The target is a DUF3303 domain-containing protein from a Flavobacteriaceae bacterium: MESVKMIWDFYGPNAEAIAKHHEKHVGEFAISECLETVTTGTSKIVDGHYMAFMIVPNEQVMHLREILKPHRGQRYFPEN

The starting binder is an antibody Fv: VH: EVQLVESGGGLVQPGGSLRLSCAASGFTVSDYEMHWVRQAPGQGLEWVAYIFTLFDYASYADSVKGRFTISADTSKNTAYLQMNSLRAEDTAVYYCARLDVYRGSGNYPGAMAYWGQGTLVTVSS VL: DIQMTQSPSSLSASVGDRVTITCRASQSISSLVAWYQQKPGKAPKLLIYSNSNLQSGVPSRFSGSRSGTDFTLTISSLQPEDFATYYCQQEYGGGSGYTFGQGTKVEIK

The site spans target strands carrying Val4 to Tyr11, Ser43 to Met51 and His71 to Arg75, adjoining loops, and a helix bearing Val61, Met62 and Arg65. Binder residues are marked VH or VL, unmarked residues belong to the target, and numbering is sequential along each chain. All structures and binding effects here are model predictions, not experimental findings. Each trial alters the best design so far, called the template.

Trial 1 combines VH p.Leu99Gly and VL p.Leu32Pro. The first leucine grazes Gln74, and the second rests on Ile45. If these substitutions are made, the binder is predicted to bind worse. No reliable pose emerges. Both remove hydrophobic bulk and may disturb loop shape, but their effects cannot be separated.

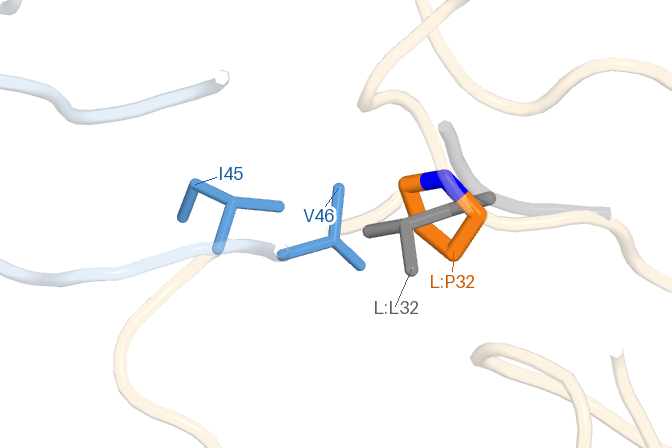
VL p.Leu32Pro on the template's pose near Ile45 and Val46, with the old side chain gray, the new one orange and target residues blue. These views use one predicted model apiece and draw its polar contacts as dashes; a bond that most other predictions lack is treated as absent in the text.

Trial 2 pairs VH p.Gly104Pro with VL p.Leu32Met. The glycine shares a backbone hydrogen bond with Phe77, and the leucine touches Ile45. In terms of predicted binding, this is a large step backward. The pose is uncertain, but proline lacks an amide hydrogen and restricts the backbone, so it may spoil the pairing with Phe77.

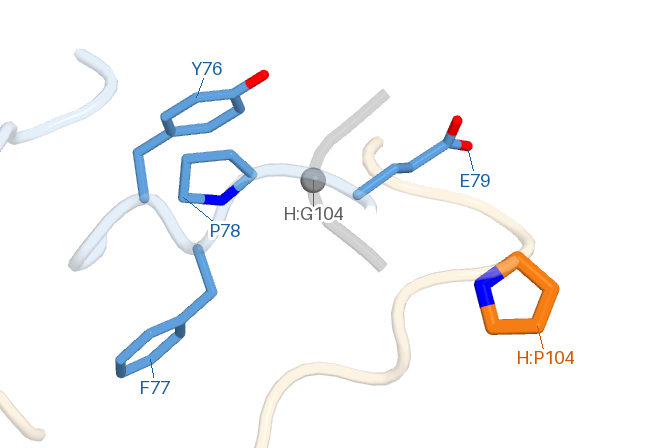
VH p.Gly104Pro on the template's pose, beside Tyr76 through Glu79.

Trial 3 makes VH p.Tyr108Glu and VL p.Ser31Lys. The tyrosine lies against Gln74, and the serine hydrogen-bonds to His49. After these substitutions, the computed affinity is lower. Neither new residue holds a contact, and the binder shifts, gaining contacts at Arg72 and Arg75 while losing others at Met62 and Tyr11. Charged groups may be poor replacements at one or both positions.

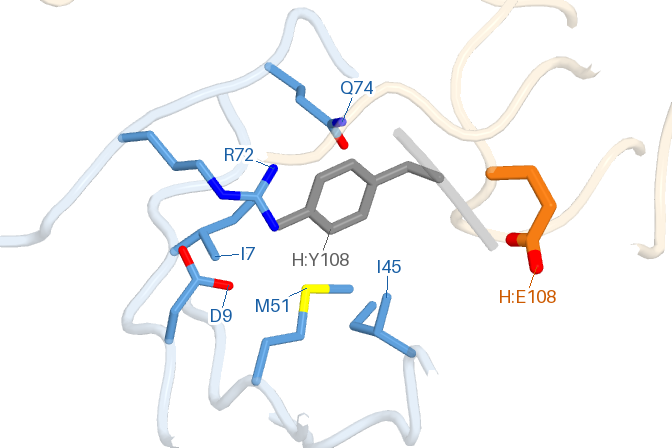
VH p.Tyr108Glu with Ile7, Asp9, Ile45 and Gln74.

Trial 4 introduces VL p.Ser30Tyr, where the serine has no lasting contact. The expected effect is that binding gets neither stronger nor weaker, and the template stays. The tyrosine reaches Tyr11, Gly48 and His49, its backbone hydrogen-bonding to His49, but VL Ile29 loses Tyr11. The exchange may simply balance out.

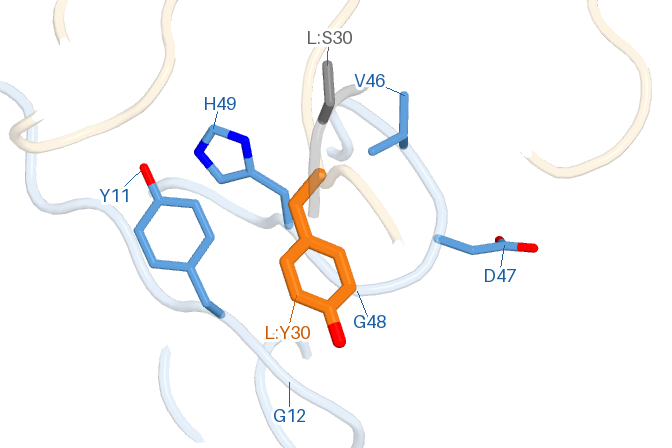
VL p.Ser30Tyr near Tyr11, Gly48 and His49, with the template laid onto the new pose.

Trial 5 joins VH p.Leu54Tyr to VL p.Tyr92Gly. The leucine touches Val4, and the tyrosine covers Asp9 and Arg72. As for this pair, the modelled binder ends up binding worse. No dependable pose is found. Glycine removes the ring's entire packing surface, a plausible cost, though the larger VH side chain may contribute.

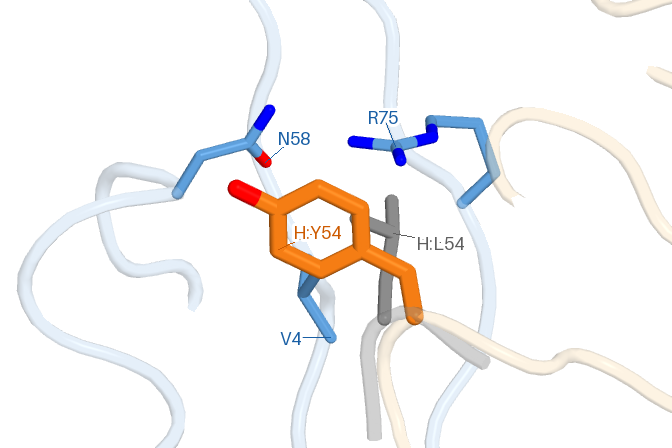
VH p.Leu54Tyr with Val4, Asn58 and Arg75.

Trial 6 makes VH p.Leu99Phe and VH p.Gly104Gln, replacing the residues that brush Gln74 and pair with Phe77. The predicted outcome is a large loss of binding. The complex cannot be placed with confidence. Both trials replacing VH Gly104 fare badly, suggesting that the loop needs glycine's backbone freedom, although neither isolates it.

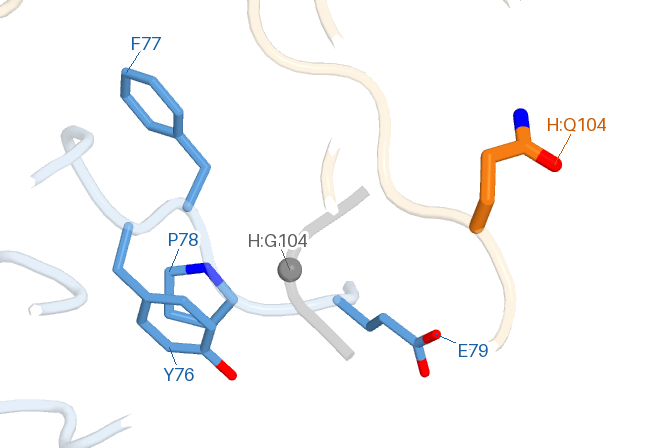
VH p.Gly104Gln on the template's pose, beside Tyr76 through Glu79.

Trial 7 tests VH p.Gly106Ser, at a glycine that skims Lys5 and Ser43. If it is made, the binder is expected to bind about equally well, so the template stays. The serine only grazes Lys5, apparently fitting without adding much.

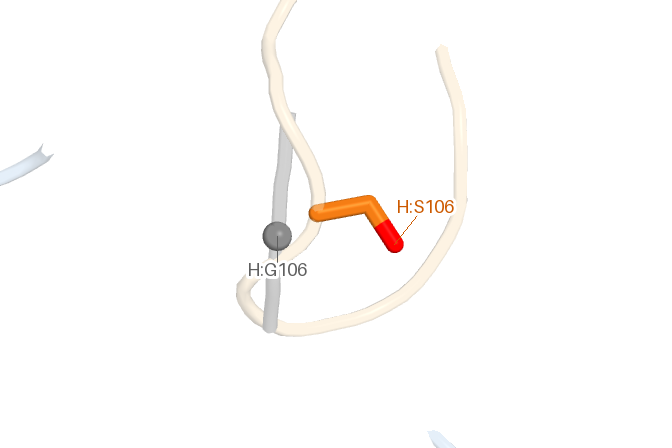
VH p.Gly106Ser, with no target residue close enough to draw.

Trial 8 introduces VH p.Ser105Asp, where the serine sits against Glu79. In terms of computed binding, this is a step backward. There is no trustworthy pose, but repulsion between neighbouring carboxylates is a reasonable inference.

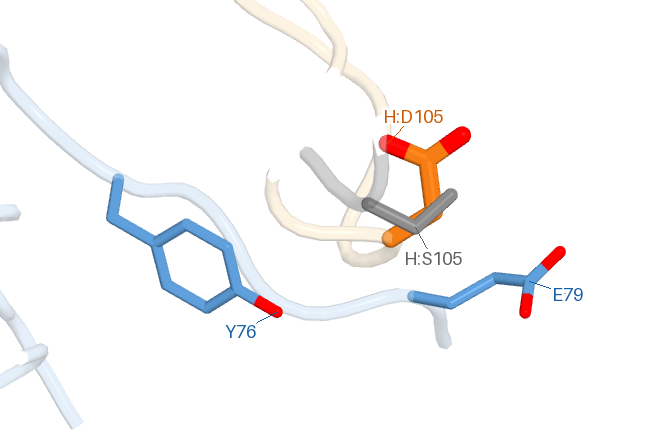
VH p.Ser105Asp with Tyr76 and Glu79.

Trial 9 makes VH p.Phe55Gln in CDR-H2. The ring nestles among Val61, Arg65, Pro70, Arg72 and Gly73, and the backbone hydrogen-bonds to Arg65. After this substitution, the predicted affinity is far lower. No clear pose remains. A polar amide probably cannot replace nonpolar packing in this pocket between helix and strand.

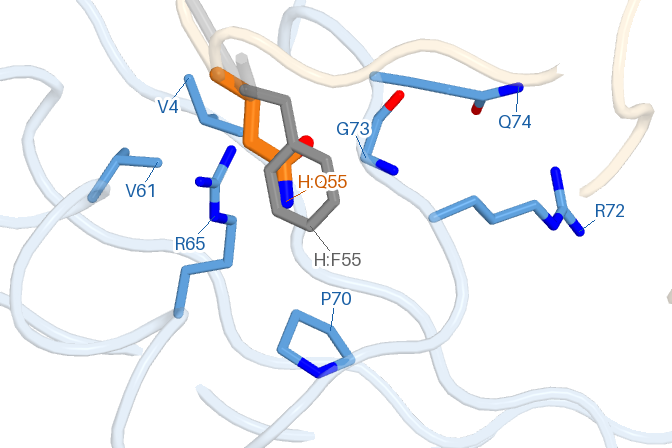
VH p.Phe55Gln among Val61, Arg65, Pro70 and Arg72.

Trial 10 combines VL p.Ile29Lys and VL p.Ser31His in CDR-L1. The isoleucine touches Tyr11, and the serine hydrogen-bonds to His49. The expected effect is that binding gets weaker. The lysine finds no stable partner, while the histidine meets Val46, which VL Arg66 releases. Giving up both original contacts probably explains the loss.

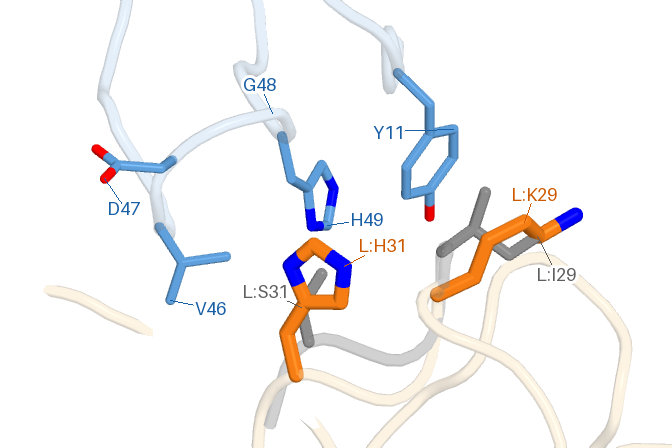
VL p.Ile29Lys and VL p.Ser31His with Tyr11, Val46 and His49.

Trial 11 pairs VH p.Phe55His with VL p.Tyr92Arg, changing the ring in the pocket and the ring over Asp9 and Arg72. As for this pair, the modelled binder ends up binding far worse. Its placement is unresolved. Histidine may be too polar for the pocket, and arginine may repel Arg72.

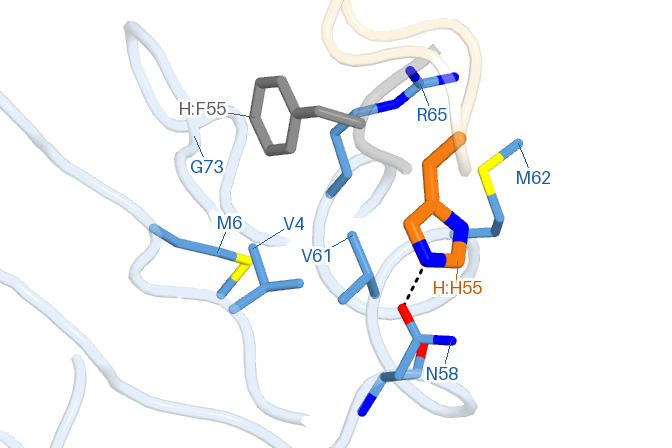
VH p.Phe55His with Val4, Met6, Val61 and Arg65.

Trial 12 combines VH p.Gly106Ser with VL p.Ser30Thr. The glycine lightly touches Lys5 and Ser43, and the VL serine has no regular partner. The predicted outcome is a gain in binding, and this design becomes the template. The new serine skims Lys5 and Gln74, the threonine holds no contact, and the VH Pro109 backbone gains a hydrogen bond to Gln74. Since the VH substitution alone is neutral, threonine or the combination seems responsible, though their own contacts do not explain how.

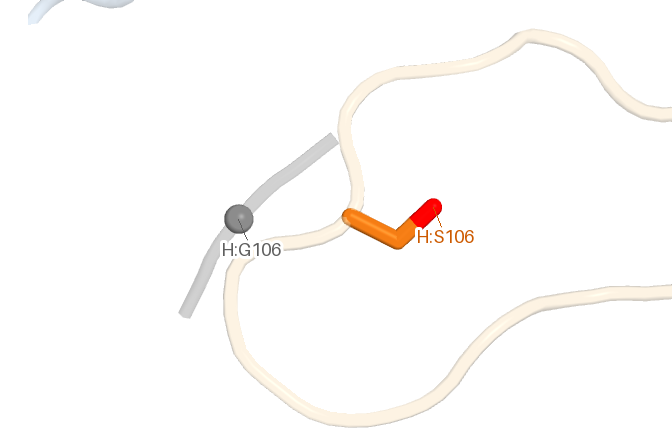
VH p.Gly106Ser, with no target residue within drawing distance.

Trial 13 makes VH p.Phe55Tyr and VH p.Tyr108Arg. The phenylalanine occupies its pocket, now touching Met6 too, and the tyrosine's backbone hydrogen-bonds to Gln74. If both are made, the binder is predicted to bind worse. VH Tyr55 adds a hydrogen bond to the Arg72 backbone but leaves Met6. The arginine keeps the Gln74 bond, yet VH Gly104 and VH Pro109 lose their backbone bonds, suggesting an unsettled CDR-H3.

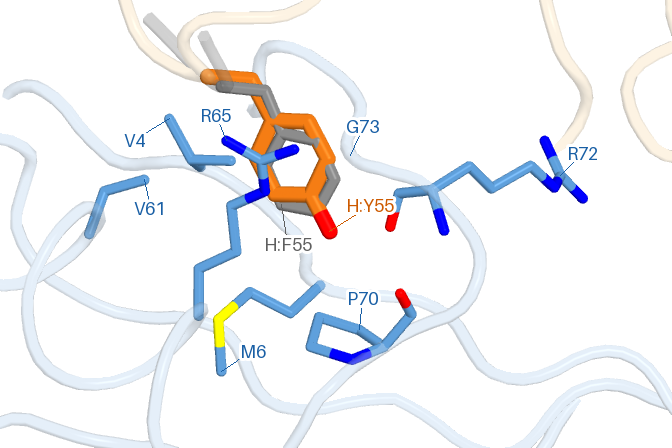
VH p.Phe55Tyr with Met6, Val61, Arg65 and Arg72.

Trial 14 tests VH p.Phe55Leu, replacing the same ring amid Met6, Val61, Arg65, Pro70, Arg72 and Gly73. In terms of predicted binding, this is an improvement, and it enters the template. Leucine touches Val4, Met6, Arg65 and Arg72 and keeps the backbone bond to Arg65. Nearby, VH Tyr57 settles onto Arg65 and Pro70, hydrogen-bonding to the proline's backbone. A smaller, still nonpolar side chain probably lets the loop seat better.

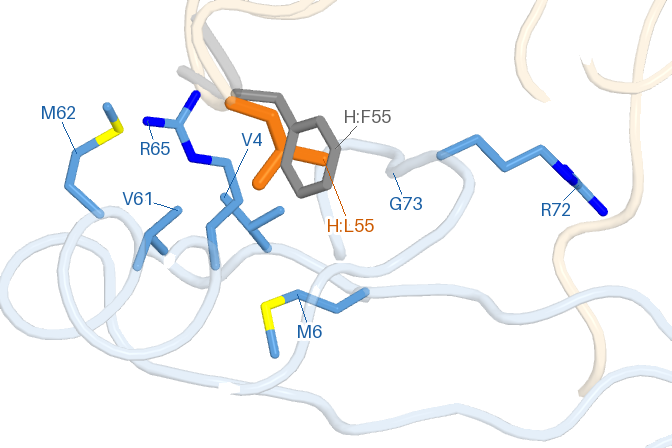
VH p.Phe55Leu with Val4, Met6, Arg65 and Arg72.

Trial 15 makes VH p.Leu54Tyr and VH p.Tyr57Arg. The leucine touches Val4 and Arg75, and the tyrosine lies along Arg65 and Pro70 to Arg72. After these substitutions, the computed affinity is much lower. The new tyrosine hydrogen-bonds to Asn58 and the arginine to the His71 backbone, but the old ring's packing is gone and VH Leu55 loses Val4 and its Arg65 bond. The new polar contacts apparently cannot compensate, and nearby target arginines may disfavor the added charge.

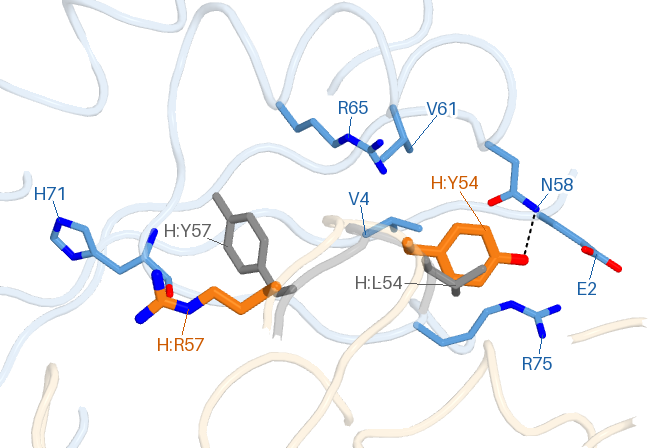
VH p.Leu54Tyr and VH p.Tyr57Arg with Val4, Asn58, Arg65 and His71.

Trial 16 pairs VH p.Pro109Met with VL p.Tyr92His. The proline grazes Ile45, Arg72 and Gln74, and the tyrosine covers Asp9 and Arg72. The expected effect is that binding stays about the same, so neither is kept. Methionine only brushes Gln74, while histidine retains Arg72 and hydrogen-bonds to Asp9 and Tyr11. VH Leu55 loses Val4, perhaps offsetting those gains.

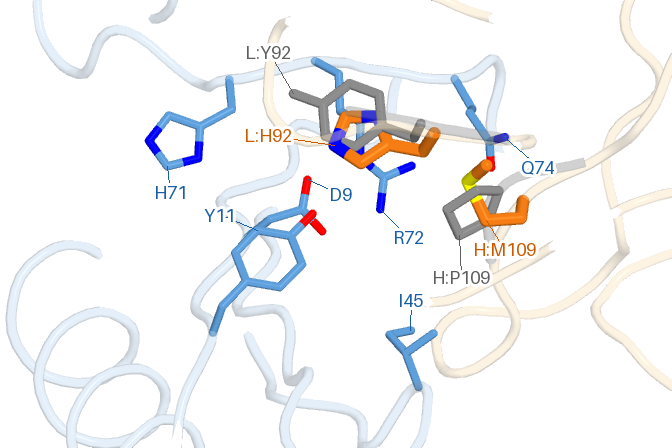
VH p.Pro109Met and VL p.Tyr92His with Asp9, Tyr11, Arg72 and Gln74.

Trial 17 combines VH p.Pro109Glu, at that same proline, with VL p.Asn51Tyr, where the asparagine just reaches Val46. As for this pair, the modelled binder ends up binding far worse. No convincing pose results. A carboxylate near Ile45 may be costly to bury, or the added ring may crowd the interface.

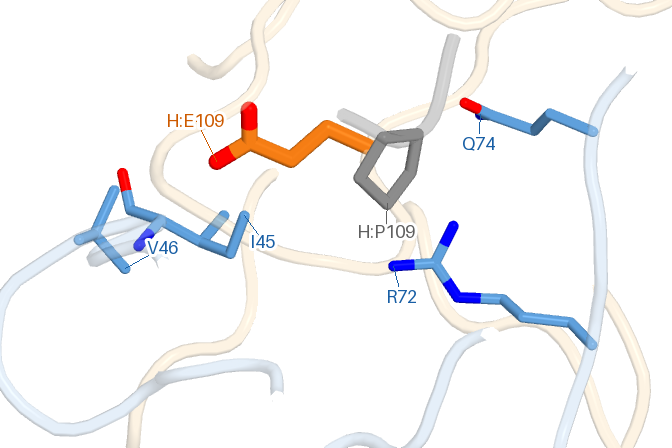
VH p.Pro109Glu on the template's pose, near Ile45, Val46, Arg72 and Gln74.

Trial 18 makes VH p.Tyr102Phe and VH p.Ser106Asn. The tyrosine has no persistent contact, and the serine's backbone now hydrogen-bonds to Lys5. The predicted outcome is a gain in binding, and both are kept. Phenylalanine likewise holds no contact, but asparagine hydrogen-bonds to the Lys44 backbone. The VH Asn107 backbone takes up Lys5, VH Tyr108 bonds to Asp9, and VH Glu33 forms a salt bridge with Arg72. CDR-H3 may sit better, though neither substitution can be credited alone.

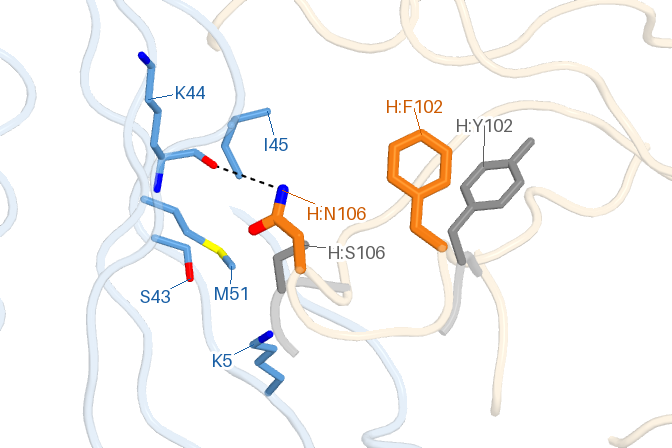
VH p.Tyr102Phe and VH p.Ser106Asn with Lys5, Ser43, Lys44 and Ile45.

The best design carries VH p.Phe55Leu, VH p.Tyr102Phe, VH p.Gly106Asn (by way of serine) and VL p.Ser30Thr. Its interface is confidently modelled, and it is predicted to bind far better than the start: VH: EVQLVESGGGLVQPGGSLRLSCAASGFTVSDYEMHWVRQAPGQGLEWVAYIFTLLDYASYADSVKGRFTISADTSKNTAYLQMNSLRAEDTAVYYCARLDVFRGSNNYPGAMAYWGQGTLVTVSS VL: DIQMTQSPSSLSASVGDRVTITCRASQSITSLVAWYQQKPGKAPKLLIYSNSNLQSGVPSRFSGSRSGTDFTLTISSLQPEDFATYYCQQEYGGGSGYTFGQGTKVEIK

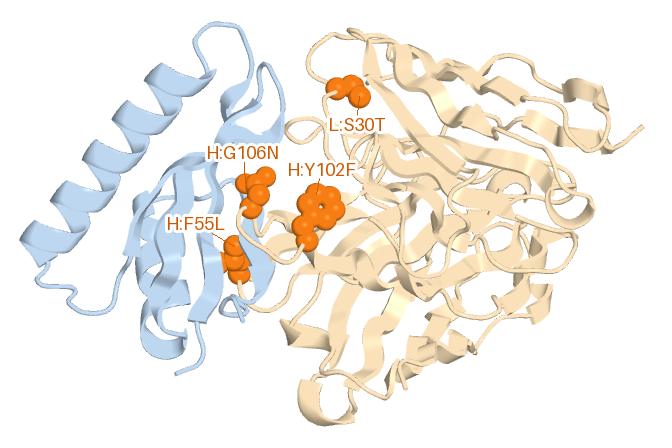
The final complex, with the target pale blue, the binder pale orange and side chains that differ from the start as orange spheres.

Against this target, the predictions favor a nonpolar side chain at VH position 55, leucine over phenylalanine, flanked by VH Leu54 on Val4 and the VH Tyr57 ring on Arg65 and Pro70. In CDR-H3 they favor a flexible VH Gly104, a neutral hydrogen-bonding VH Asn106, and an aromatic VH Tyr108 spread across Ile7, Asp9, Ile45, His49 and Met51. The acids VH Asp31 and VH Glu33 meet Arg75 and Arg72. VL supplies hydrophobic packing through VL Ile29 and VL Leu32, a small hydroxyl partner for His49 in VL Ser31, and a ring at VL position 92 against Arg72.

The predictions most directly disfavor a polar amide at VH position 55 and an acid at VH position 105, beside Glu79. With less certainty, because the substitutions come in pairs, they also disfavor replacing VH Gly104 or placing charges at VH positions 57, 108 and 109 and VL positions 29, 31 and 92.